# Fitting an antibody to a Bacteroidota arsenate reductase

A binder at this site faces a mixed chemical problem. Acidic and polar side chains share a helical surface with aromatic and aliphatic ones, while a neighbouring loop exposes backbone groups and more charges. Covering the nonpolar parts can mean stripping water from the polar ones, which then need new partners.

The target is an arsenate reductase (glutaredoxin) from Bacteroidota: MITIYHNPRCSKSREAIKFLDEKKVPYKIVEYLKQTPDKNALKTLLNKLHCKPIDVVRKNEELFKTHFKNKNFTDEEWIDIIVQHPILLERPIVEKNYKALIARPTEKIVELL

The starting binder is an antibody Fv: VH: QVQLVQSGAEVKKPGSSVKVSCKASGGNFRKFTISWVRQAPGQGLEWMGWIFPLAGTTNYAQKFQGRVIITADESSNTAYMELNSLKSEDTAVYYCAKISLDYYNSSGSFFTPVLDIWGQGTMVTVSS VL: DIVLTQTPLSLPVSLGDQASISCRSSQSLNDSSGKADLHWYLQKPGQSPKLLIYKASNRASGVPDRFSGSGSGTDFTLKISRVEAEDLGVYFCSQGDYEPRYTFGAGTKLELK

In silico complex, binder last:
């Protein structure tokens, strides 16, 4: 079962949904802005992504520029920040079993199929 | 164990300001999100806003936007709530409370922003 | 804003009675897993509120098993199987949405007949 971490206001996130629909792949949606992964779930997802927390932070967000730019936080602190401010999480993230990826470009999703 | 201890009761005149303190002990203050909730005599609970000291970020209820300032001092592990332009209807007990980042259930794994530790409350009376 | 409506506002009981308190939300509180972000607090006389139930049905640490919560969507219930003197006070339902912004019901006063 594929899970997509989705923001419907994001074009790349909508593109990933369209890609899965066209491939007739069953999937589950998590709208992470409304239902945010907790610290343990985020740690598990980062392990599947093979990423540090900072690598999945959206640095073009105004929130990042005003409060986080040029500051140093530990990995654990970044996890706390992302849970408190899920707008900072890069999307879409697509997860299957023990693997996950950021679907940028969208075609990366085939790596999970 | 985390404890939140608030400053003492205050009597204020209309048009003035009040600044209530909330000192945390135990745990890691930088990572606490501290919320402020008030309760007018005989009334229910009303959320005012919170601060996340690690990030220095705040969120204010629309009703209090422009009148409330929530700050934190990491060196003293103390959060502050300042309410300006006081009116008689601002007479209330003001609570600080910690938002928990650690509550979850095993089937969901989603962040559950509950207020798990509360301060003792601070009575603020606004009278002429 | 989400409005929470509690009924009854006052609930007179005798010790040993079963008590039932209702909370209705203006919008669905379900998360993507079908669990609901509805919480219950007890404020005993002269005390600050204390968390009882989180996510509709989970008892907070140290809460006796005579307390149970149920419901989903917009309709929620808190039950006390056998009321004890220490259970008297005002019960509030609450929700915290994804940013989080909190709202509370008006409260239900559990009091002796």
């Amino acid at each position: 079962m594929i899970t997509i971490y989705h923001n419907p206001r994001c074009s790349k996130s909508r593109e990933a949904i369209k890609f899965l629909d066209e491939k007739k792949v069953p999937y589950k949606i998590v709208e992470y802005l409304k239902q945010t992964p907790d610290k343990n779930a985020l740690k598990t997802l980062l392990n599947k992504l093979h990423c540090k927390p900072i690598d999945v932070v959206r640095k073009n967000e105004e929130l990042f520029k005003t409060h986080f730019k040029n500051k140093n936080f530990t990995d654990e602190e970044w996890i706390d920040i992302i849970v408190q401010h899920p707008i900072l999480l890069e999307r879409p993230i697509v997860e299957k079993n023990y693997k996950a990826l950021i679907a940028r470009p969208t075609e990366k999703i085939v790596e999970l199929l | 164990q985390v404890q939140l201890v608030q400053s003492g009761a205050e009597v204020k005149k209309p048009g003035s300001s009040v600044k209530v303190s909330c000192k945390a002990s135990g745990g890691n203050f930088r990572k606490f999100t501290i919320s402020w909730v008030r309760q007018a005599p005989g009334q229910g609970l009303e959320w005012m806003g919170w601060i996340f000291p690690l990030a220095g970020t705040t969120n204010y209820a629309q009703k209090f936007q422009g009148r409330v300032i929530i700050t934190a001092d990491e060196s003293s592990n103390t959060a502050y709530m300042e309410l300006n332009s006081l009116k008689s209807e601002d007479t209330a007990v003001y609570y600080c409370a910690k938002i928990s980042l650690d509550y979850y259930n095993s089937s969901g794994s989603f962040f559950t922003p509950v207020l798990d530790i509360w301060g003792q409350g601070t009575m603020v009376t606004v009278s002429s | 804003d989400i409005v929470l409506t509690q009924t009854p506002l006052s609930l007179p009981v005798s010790l040993g009675d079963q008590a039932s308190i209702s909370c209705r939300s203006s919008q669905s509180l379900n998360d993507s897993s079908g669990k609901a972000d509805l919480h219950w607090y007890l404020q005993k006389p002269g005390q600050s509120p204390k968390l009882l139930i989180y996510k509709a049905s989970n008892r907070a640490s140290g809460v006796p098993d005579r307390f149970s919560g149920s419901g989903s969507g917009t309709d929620f219930t808190l039950k006390i199987s056998r009321v004890e003197a220490e259970d008297l006070g005002v019960y509030f339902c609450s929700q915290g949405d994804y940013e989080p912004r909190y709202t509370f019901g008006a409260g239900t006063k559990l009091e002796l007949k």

Binder residues are marked HC (heavy chain) or LC (light chain), and unmarked residues belong to the target. Numbering is sequential along each chain and follows no antibody scheme. All structures and changes in binding come from a computer model, and none is measured. Each candidate carries one replacement and is compared with the parent sequence, the best design up to that point.

## The heavy-chain loops and the helical surface

The first candidate, HC p.Tyr104Arg, is predicted to associate with the target less readily than the parent sequence. This tyrosine in CDR-H3, the third heavy-chain binding loop, only grazes Asp38 and Asn40. Arginine brushes Asp38 without forming a salt bridge, so a nearby opposite charge does not guarantee a useful pairing. HC Lys31 also ends up close to the similarly charged Lys39.

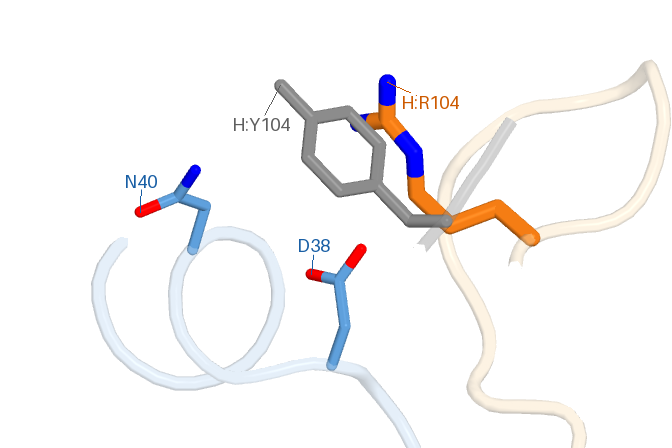
HC p.Tyr104Arg beside Asp38 and Asn40, with the old side chain gray, the new one orange and target residues blue. The close-ups each come from a single predicted structure, whose polar contacts are dashed; only those that persist from model to model count as bonds in the text.

When it comes to HC p.Leu101Phe, predicted binding gets much worse. The leucine, also in CDR-H3, lies at the edge of contact with Lys39 and Gln84, whereas phenylalanine rests against Val83 and Gln84. The added contact does not account for the loss, though a broad, rigid ring may be hard to accommodate here.

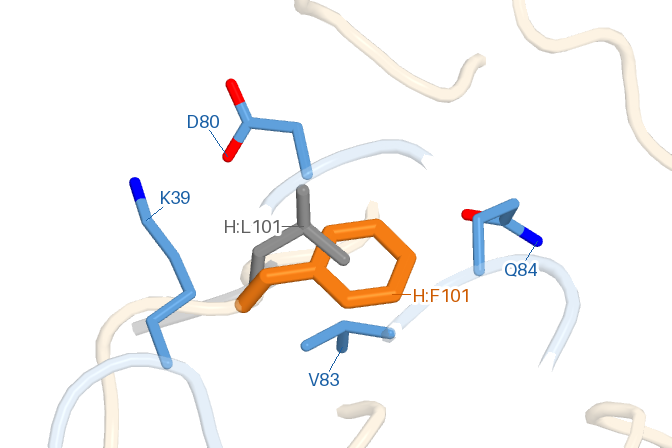
HC p.Leu101Phe with Lys39, Asp80, Val83 and Gln84.

For HC p.Leu54Lys, the model's verdict is strongly detrimental. In CDR-H2, the leucine lies against Phe73, Glu77 and Ile81. The lysine candidate yields no reliable bound structure, so its contacts cannot be read. Plausibly, this largely nonpolar patch is a poor home for a charge, despite the nearby glutamate.

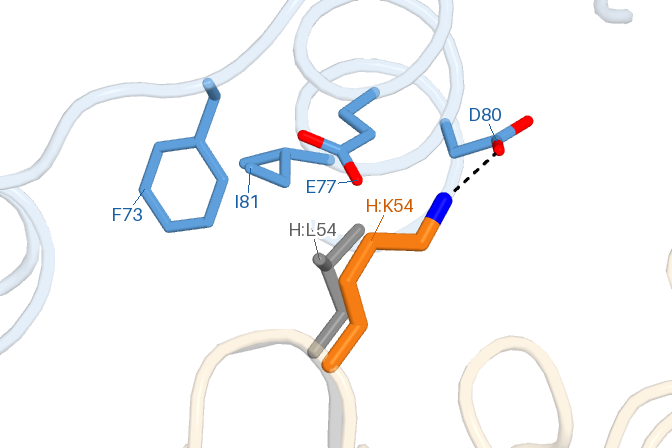
HC p.Leu54Lys with Phe73, Glu77, Asp80 and Ile81.

HC p.Pro113Arg appears beneficial to predicted binding. This CDR-H3 proline has no stable contact with the target, while arginine hydrogen-bonds to Thr36 and to the backbone of Val83. Its long side chain, tipped with hydrogen-bond donors, seems well suited to reaching them.

Elsewhere, HC Phe111 gains contact with Asp38, LC Ser32 bonds to the Glu31 backbone, and HC Trp50 loses contact with Gln84. HC Lys31 again approaches Lys39, so that proximity alone need not spoil a design. This candidate becomes the parent sequence.

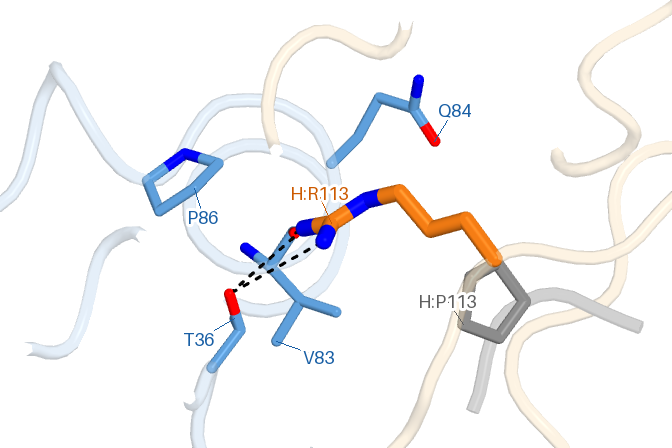
HC p.Pro113Arg with Thr36, Val83, Gln84 and Pro86.

The HC p.Leu54Gln candidate is expected to associate far less readily than the new parent sequence. Leucine here covers Phe73 and Glu77. Glutamine still touches Glu77 and hydrogen-bonds to its backbone, but leaves Phe73, while LC Tyr98 picks up Ile87. Together with the lysine result, this suggests that nonpolar cover is worth more here than a polar partner.

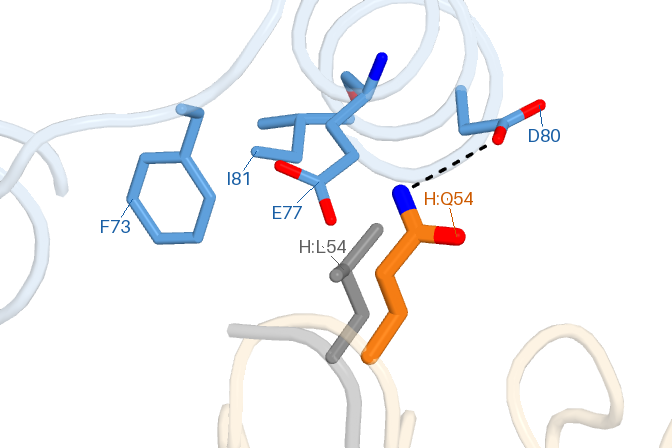
HC p.Leu54Gln with Phe73, Glu77, Asp80 and Ile81.

With HC p.Thr57Asn, modelled binding gets much worse. This CDR-H2 threonine nestles against His67 and His85 and hydrogen-bonds to the latter. Asparagine keeps that bond and the His67 contact but loses the close fit against His85, and HC Thr33 no longer rests on Gln84. Threonine's compact, branched shape probably matters alongside its hydroxyl.

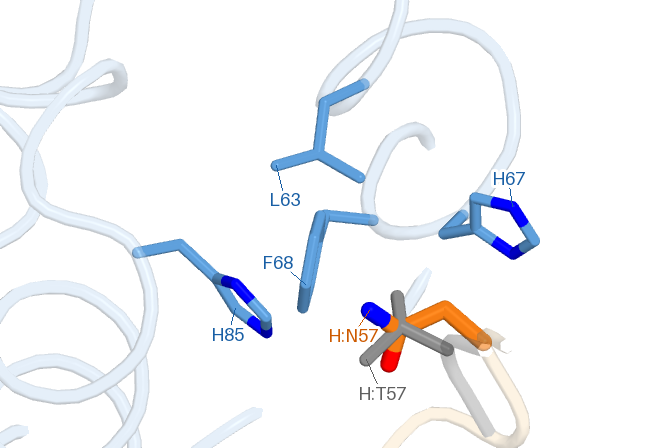
HC p.Thr57Asn with Leu63, His67, Phe68 and His85.

## Around the target's Gln35 and Thr36

The computed verdict on LC p.Ser33Tyr is detrimental. In CDR-L1, the serine bonds to Gln35 through its backbone, whereas tyrosine keeps no lasting contact with the target. Tyrosine has the same backbone groups, so its bulk may be shifting the loop out of position.

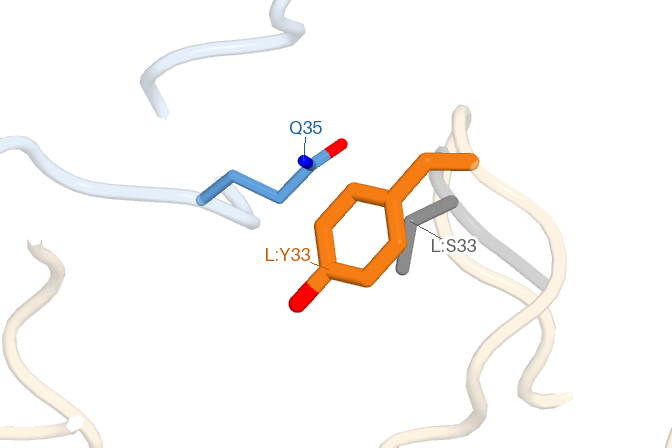
LC p.Ser33Tyr beside Gln35.

HC p.Arg113Met appears highly detrimental to predicted binding. Arginine's hydrogen bonds to Thr36 and the Val83 backbone give way to a glancing contact with Val83, and LC Ser32 loses its bond to the Glu31 backbone. Methionine is long and flexible too, which suggests that arginine's value lies in its charged, hydrogen-bonding tip.

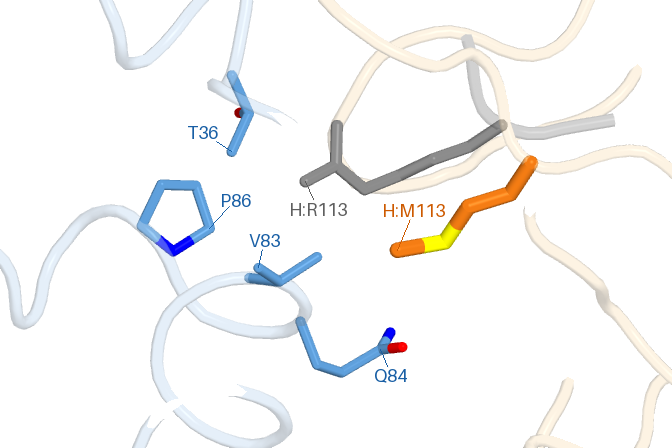
HC p.Arg113Met with Thr36, Val83, Gln84 and Pro86.

The HC p.Phe110Ser candidate is predicted to associate about as readily as the parent sequence, which stays in place. This CDR-H3 phenylalanine spreads across Val30, Gln35, Thr36 and Pro37, while serine meets only Gln35. A broad contact can apparently contribute little on balance.

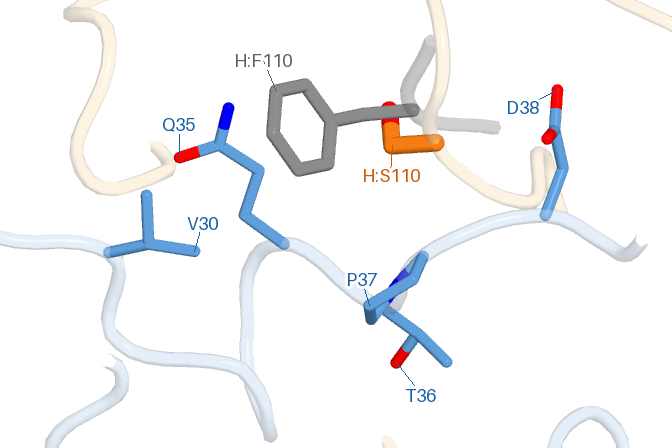
HC p.Phe110Ser with Val30, Gln35, Thr36, Pro37 and Asp38.

As for LC p.Asp31Phe, predicted binding gets worse. Both side chains lie against Lys34 and Gln35, so the visible differences are elsewhere. LC Ser32 loses its contact and backbone bond with Glu31, and HC Arg113 loses its bond to Thr36. Swapping a small acid for a large ring in CDR-L1 may disturb its neighbours on both chains.

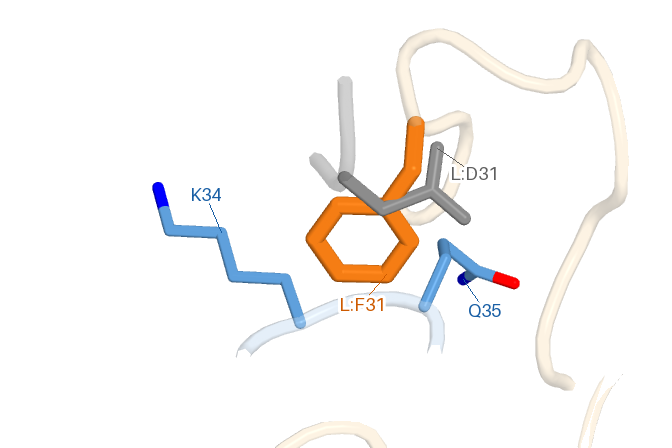
LC p.Asp31Phe with Lys34 and Gln35.

For HC p.Phe111Ile, the computed verdict is beneficial. At this CDR-H3 position, both residues form a backbone-to-backbone hydrogen bond with Thr36 and sit against Thr36, Asp38 and Val83. HC Arg113 even loses its bond to the Val83 backbone, so the contacts leave the gain unexplained. Isoleucine, branched close to the main chain, may simply suit the local shape. The replacement joins HC Arg113 in the parent sequence.

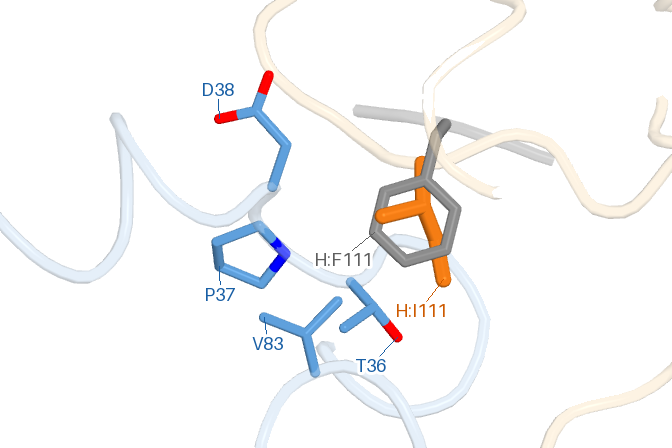
HC p.Phe111Ile with Thr36, Pro37, Asp38 and Val83.

## The Gln84 surface and the Ile29–Glu31 strand

HC p.Leu101Thr appears inconsequential for predicted binding and is not kept. In the current parent sequence, leucine rests on Val83 and Gln84, while threonine makes no consistent contact. Meanwhile, HC Tyr104 settles against Asp38 and HC Arg113 regains the Val83 backbone. Either those gains compensate or leucine's contacts are worth little.

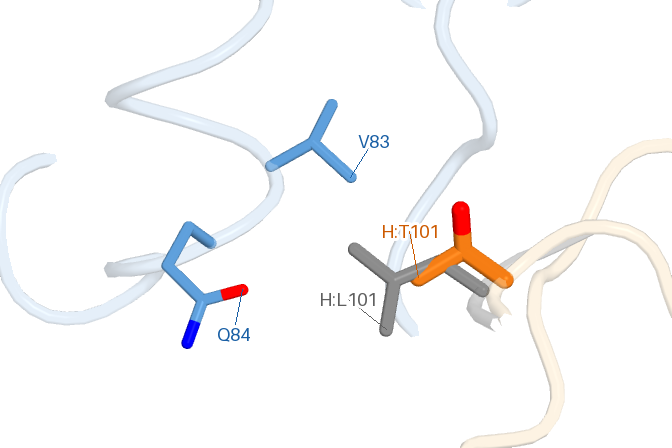
HC p.Leu101Thr with Val83 and Gln84.

The HC p.Phe52Gly candidate is expected to associate less readily than the parent sequence. This CDR-H2 ring covers Asp80, Ile81 and Gln84, and glycine gives up all of that. HC Leu54 gains contact with Ile81, while LC Ser32 loses Val30. The likely costs are an uncovered stretch of helix and a floppier binder loop.

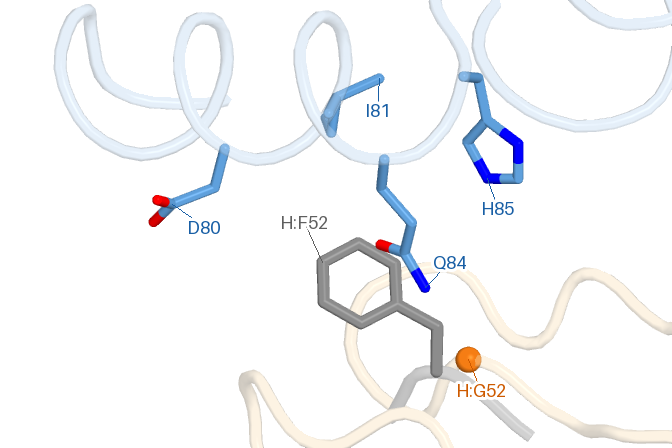
HC p.Phe52Gly with Asp80, Ile81, Gln84 and His85.

Turning to HC p.Phe110Met, modelled binding stays about where it was, and so does the parent sequence. Methionine reproduces phenylalanine's contacts with Val30, Gln35, Thr36 and Pro37. Since serine is tolerated too, this position seems to care little about side-chain size or aromaticity.

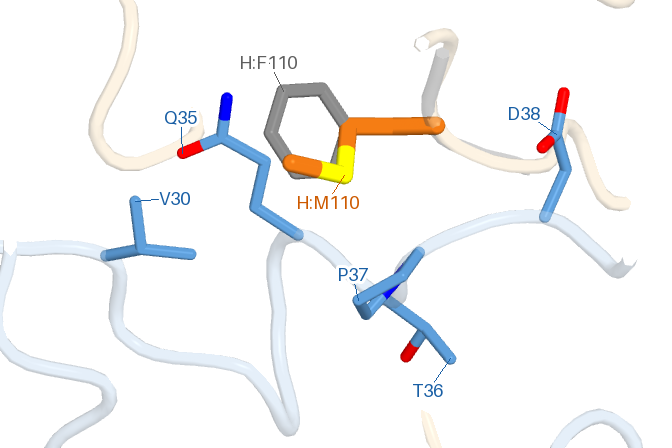
HC p.Phe110Met with Val30, Gln35, Thr36, Pro37 and Asp38.

The model's verdict on LC p.Ser32Lys is inconsequential, and the serine is retained. It lies against Val30 and Glu31 and hydrogen-bonds to Gln35 and the backbones of Ile29 and Glu31. Lysine instead lies along Ile29 and Glu31 and forms a salt bridge with the latter, while LC Asp31 loses contact with Lys34. The charge pair seems roughly to repay the lost hydrogen bonds.

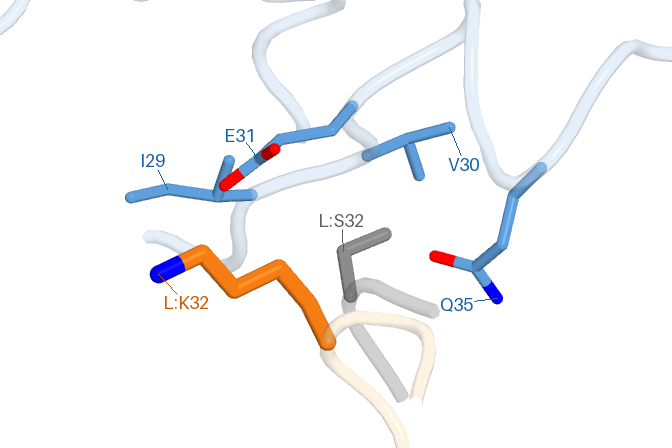
LC p.Ser32Lys with Ile29, Val30, Glu31 and Gln35.

HC p.Leu101Lys appears beneficial to predicted binding. Leucine's contacts with Val83 and Gln84 are exchanged for a hydrogen bond to Gln84. A slender, flexible chain with a donor at its end may provide what the rigid phenylalanine and short threonine do not. The replacement is carried forward.

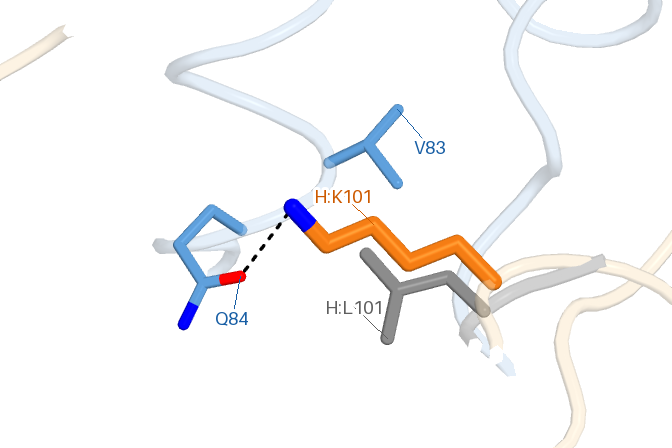
HC p.Leu101Lys with Val83 and Gln84.

## The whole interface

The best design overall is HC p.Leu101Lys/p.Phe111Ile/p.Pro113Arg, with all its replacements in CDR-H3. It is predicted to bind far better than the starting antibody, and the model is confident in its interface.

Its sequence is: VH: QVQLVQSGAEVKKPGSSVKVSCKASGGNFRKFTISWVRQAPGQGLEWMGWIFPLAGTTNYAQKFQGRVIITADESSNTAYMELNSLKSEDTAVYYCAKISKDYYNSSGSFITRVLDIWGQGTMVTVSS VL: DIVLTQTPLSLPVSLGDQASISCRSSQSLNDSSGKADLHWYLQKPGQSPKLLIYKASNRASGVPDRFSGSGSGTDFTLKISRVEAEDLGVYFCSQGDYEPRYTFGAGTKLELK

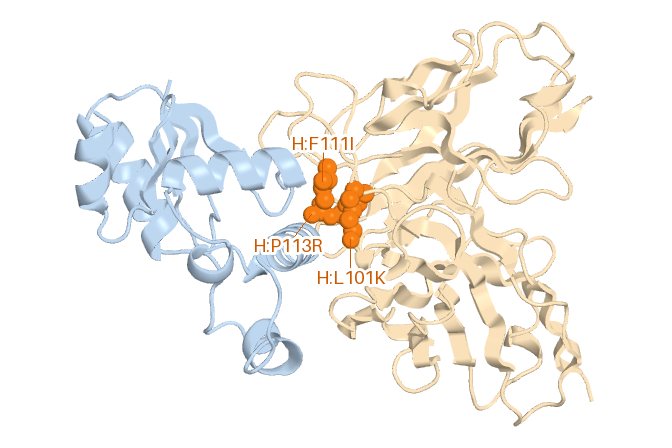
The whole final complex, with the target pale blue, the binder pale orange and the side chains that differ from the start as orange spheres.

On the helical surface, the predictions favor a well-fitted CDR-H2. That means an aromatic ring at HC 52 over Asp80, Ile81 and Gln84, a nonpolar leucine at HC 54, and a compact threonine at HC 57 against His67 and His85. Beside them, HC Arg30 and HC Lys31 form salt bridges with Glu77 and Asp80, although neither is tested by replacement.

In CDR-H3, the predictions favor long hydrogen-bond donors that reach a partner: lysine at HC 101 for Gln84 and arginine at HC 113 for Thr36. Isoleucine is preferred to phenylalanine at HC 111, where the main chain pairs with Thr36. HC 110 is permissive, and LC 32 accepts serine or lysine.

They argue against large rings at HC 101, LC 31 and LC 33, lysine or glutamine at HC 54, asparagine at HC 57, glycine at HC 52 and methionine at HC 113. They also disfavor arginine at HC 104, where the added charge finds no firm partner.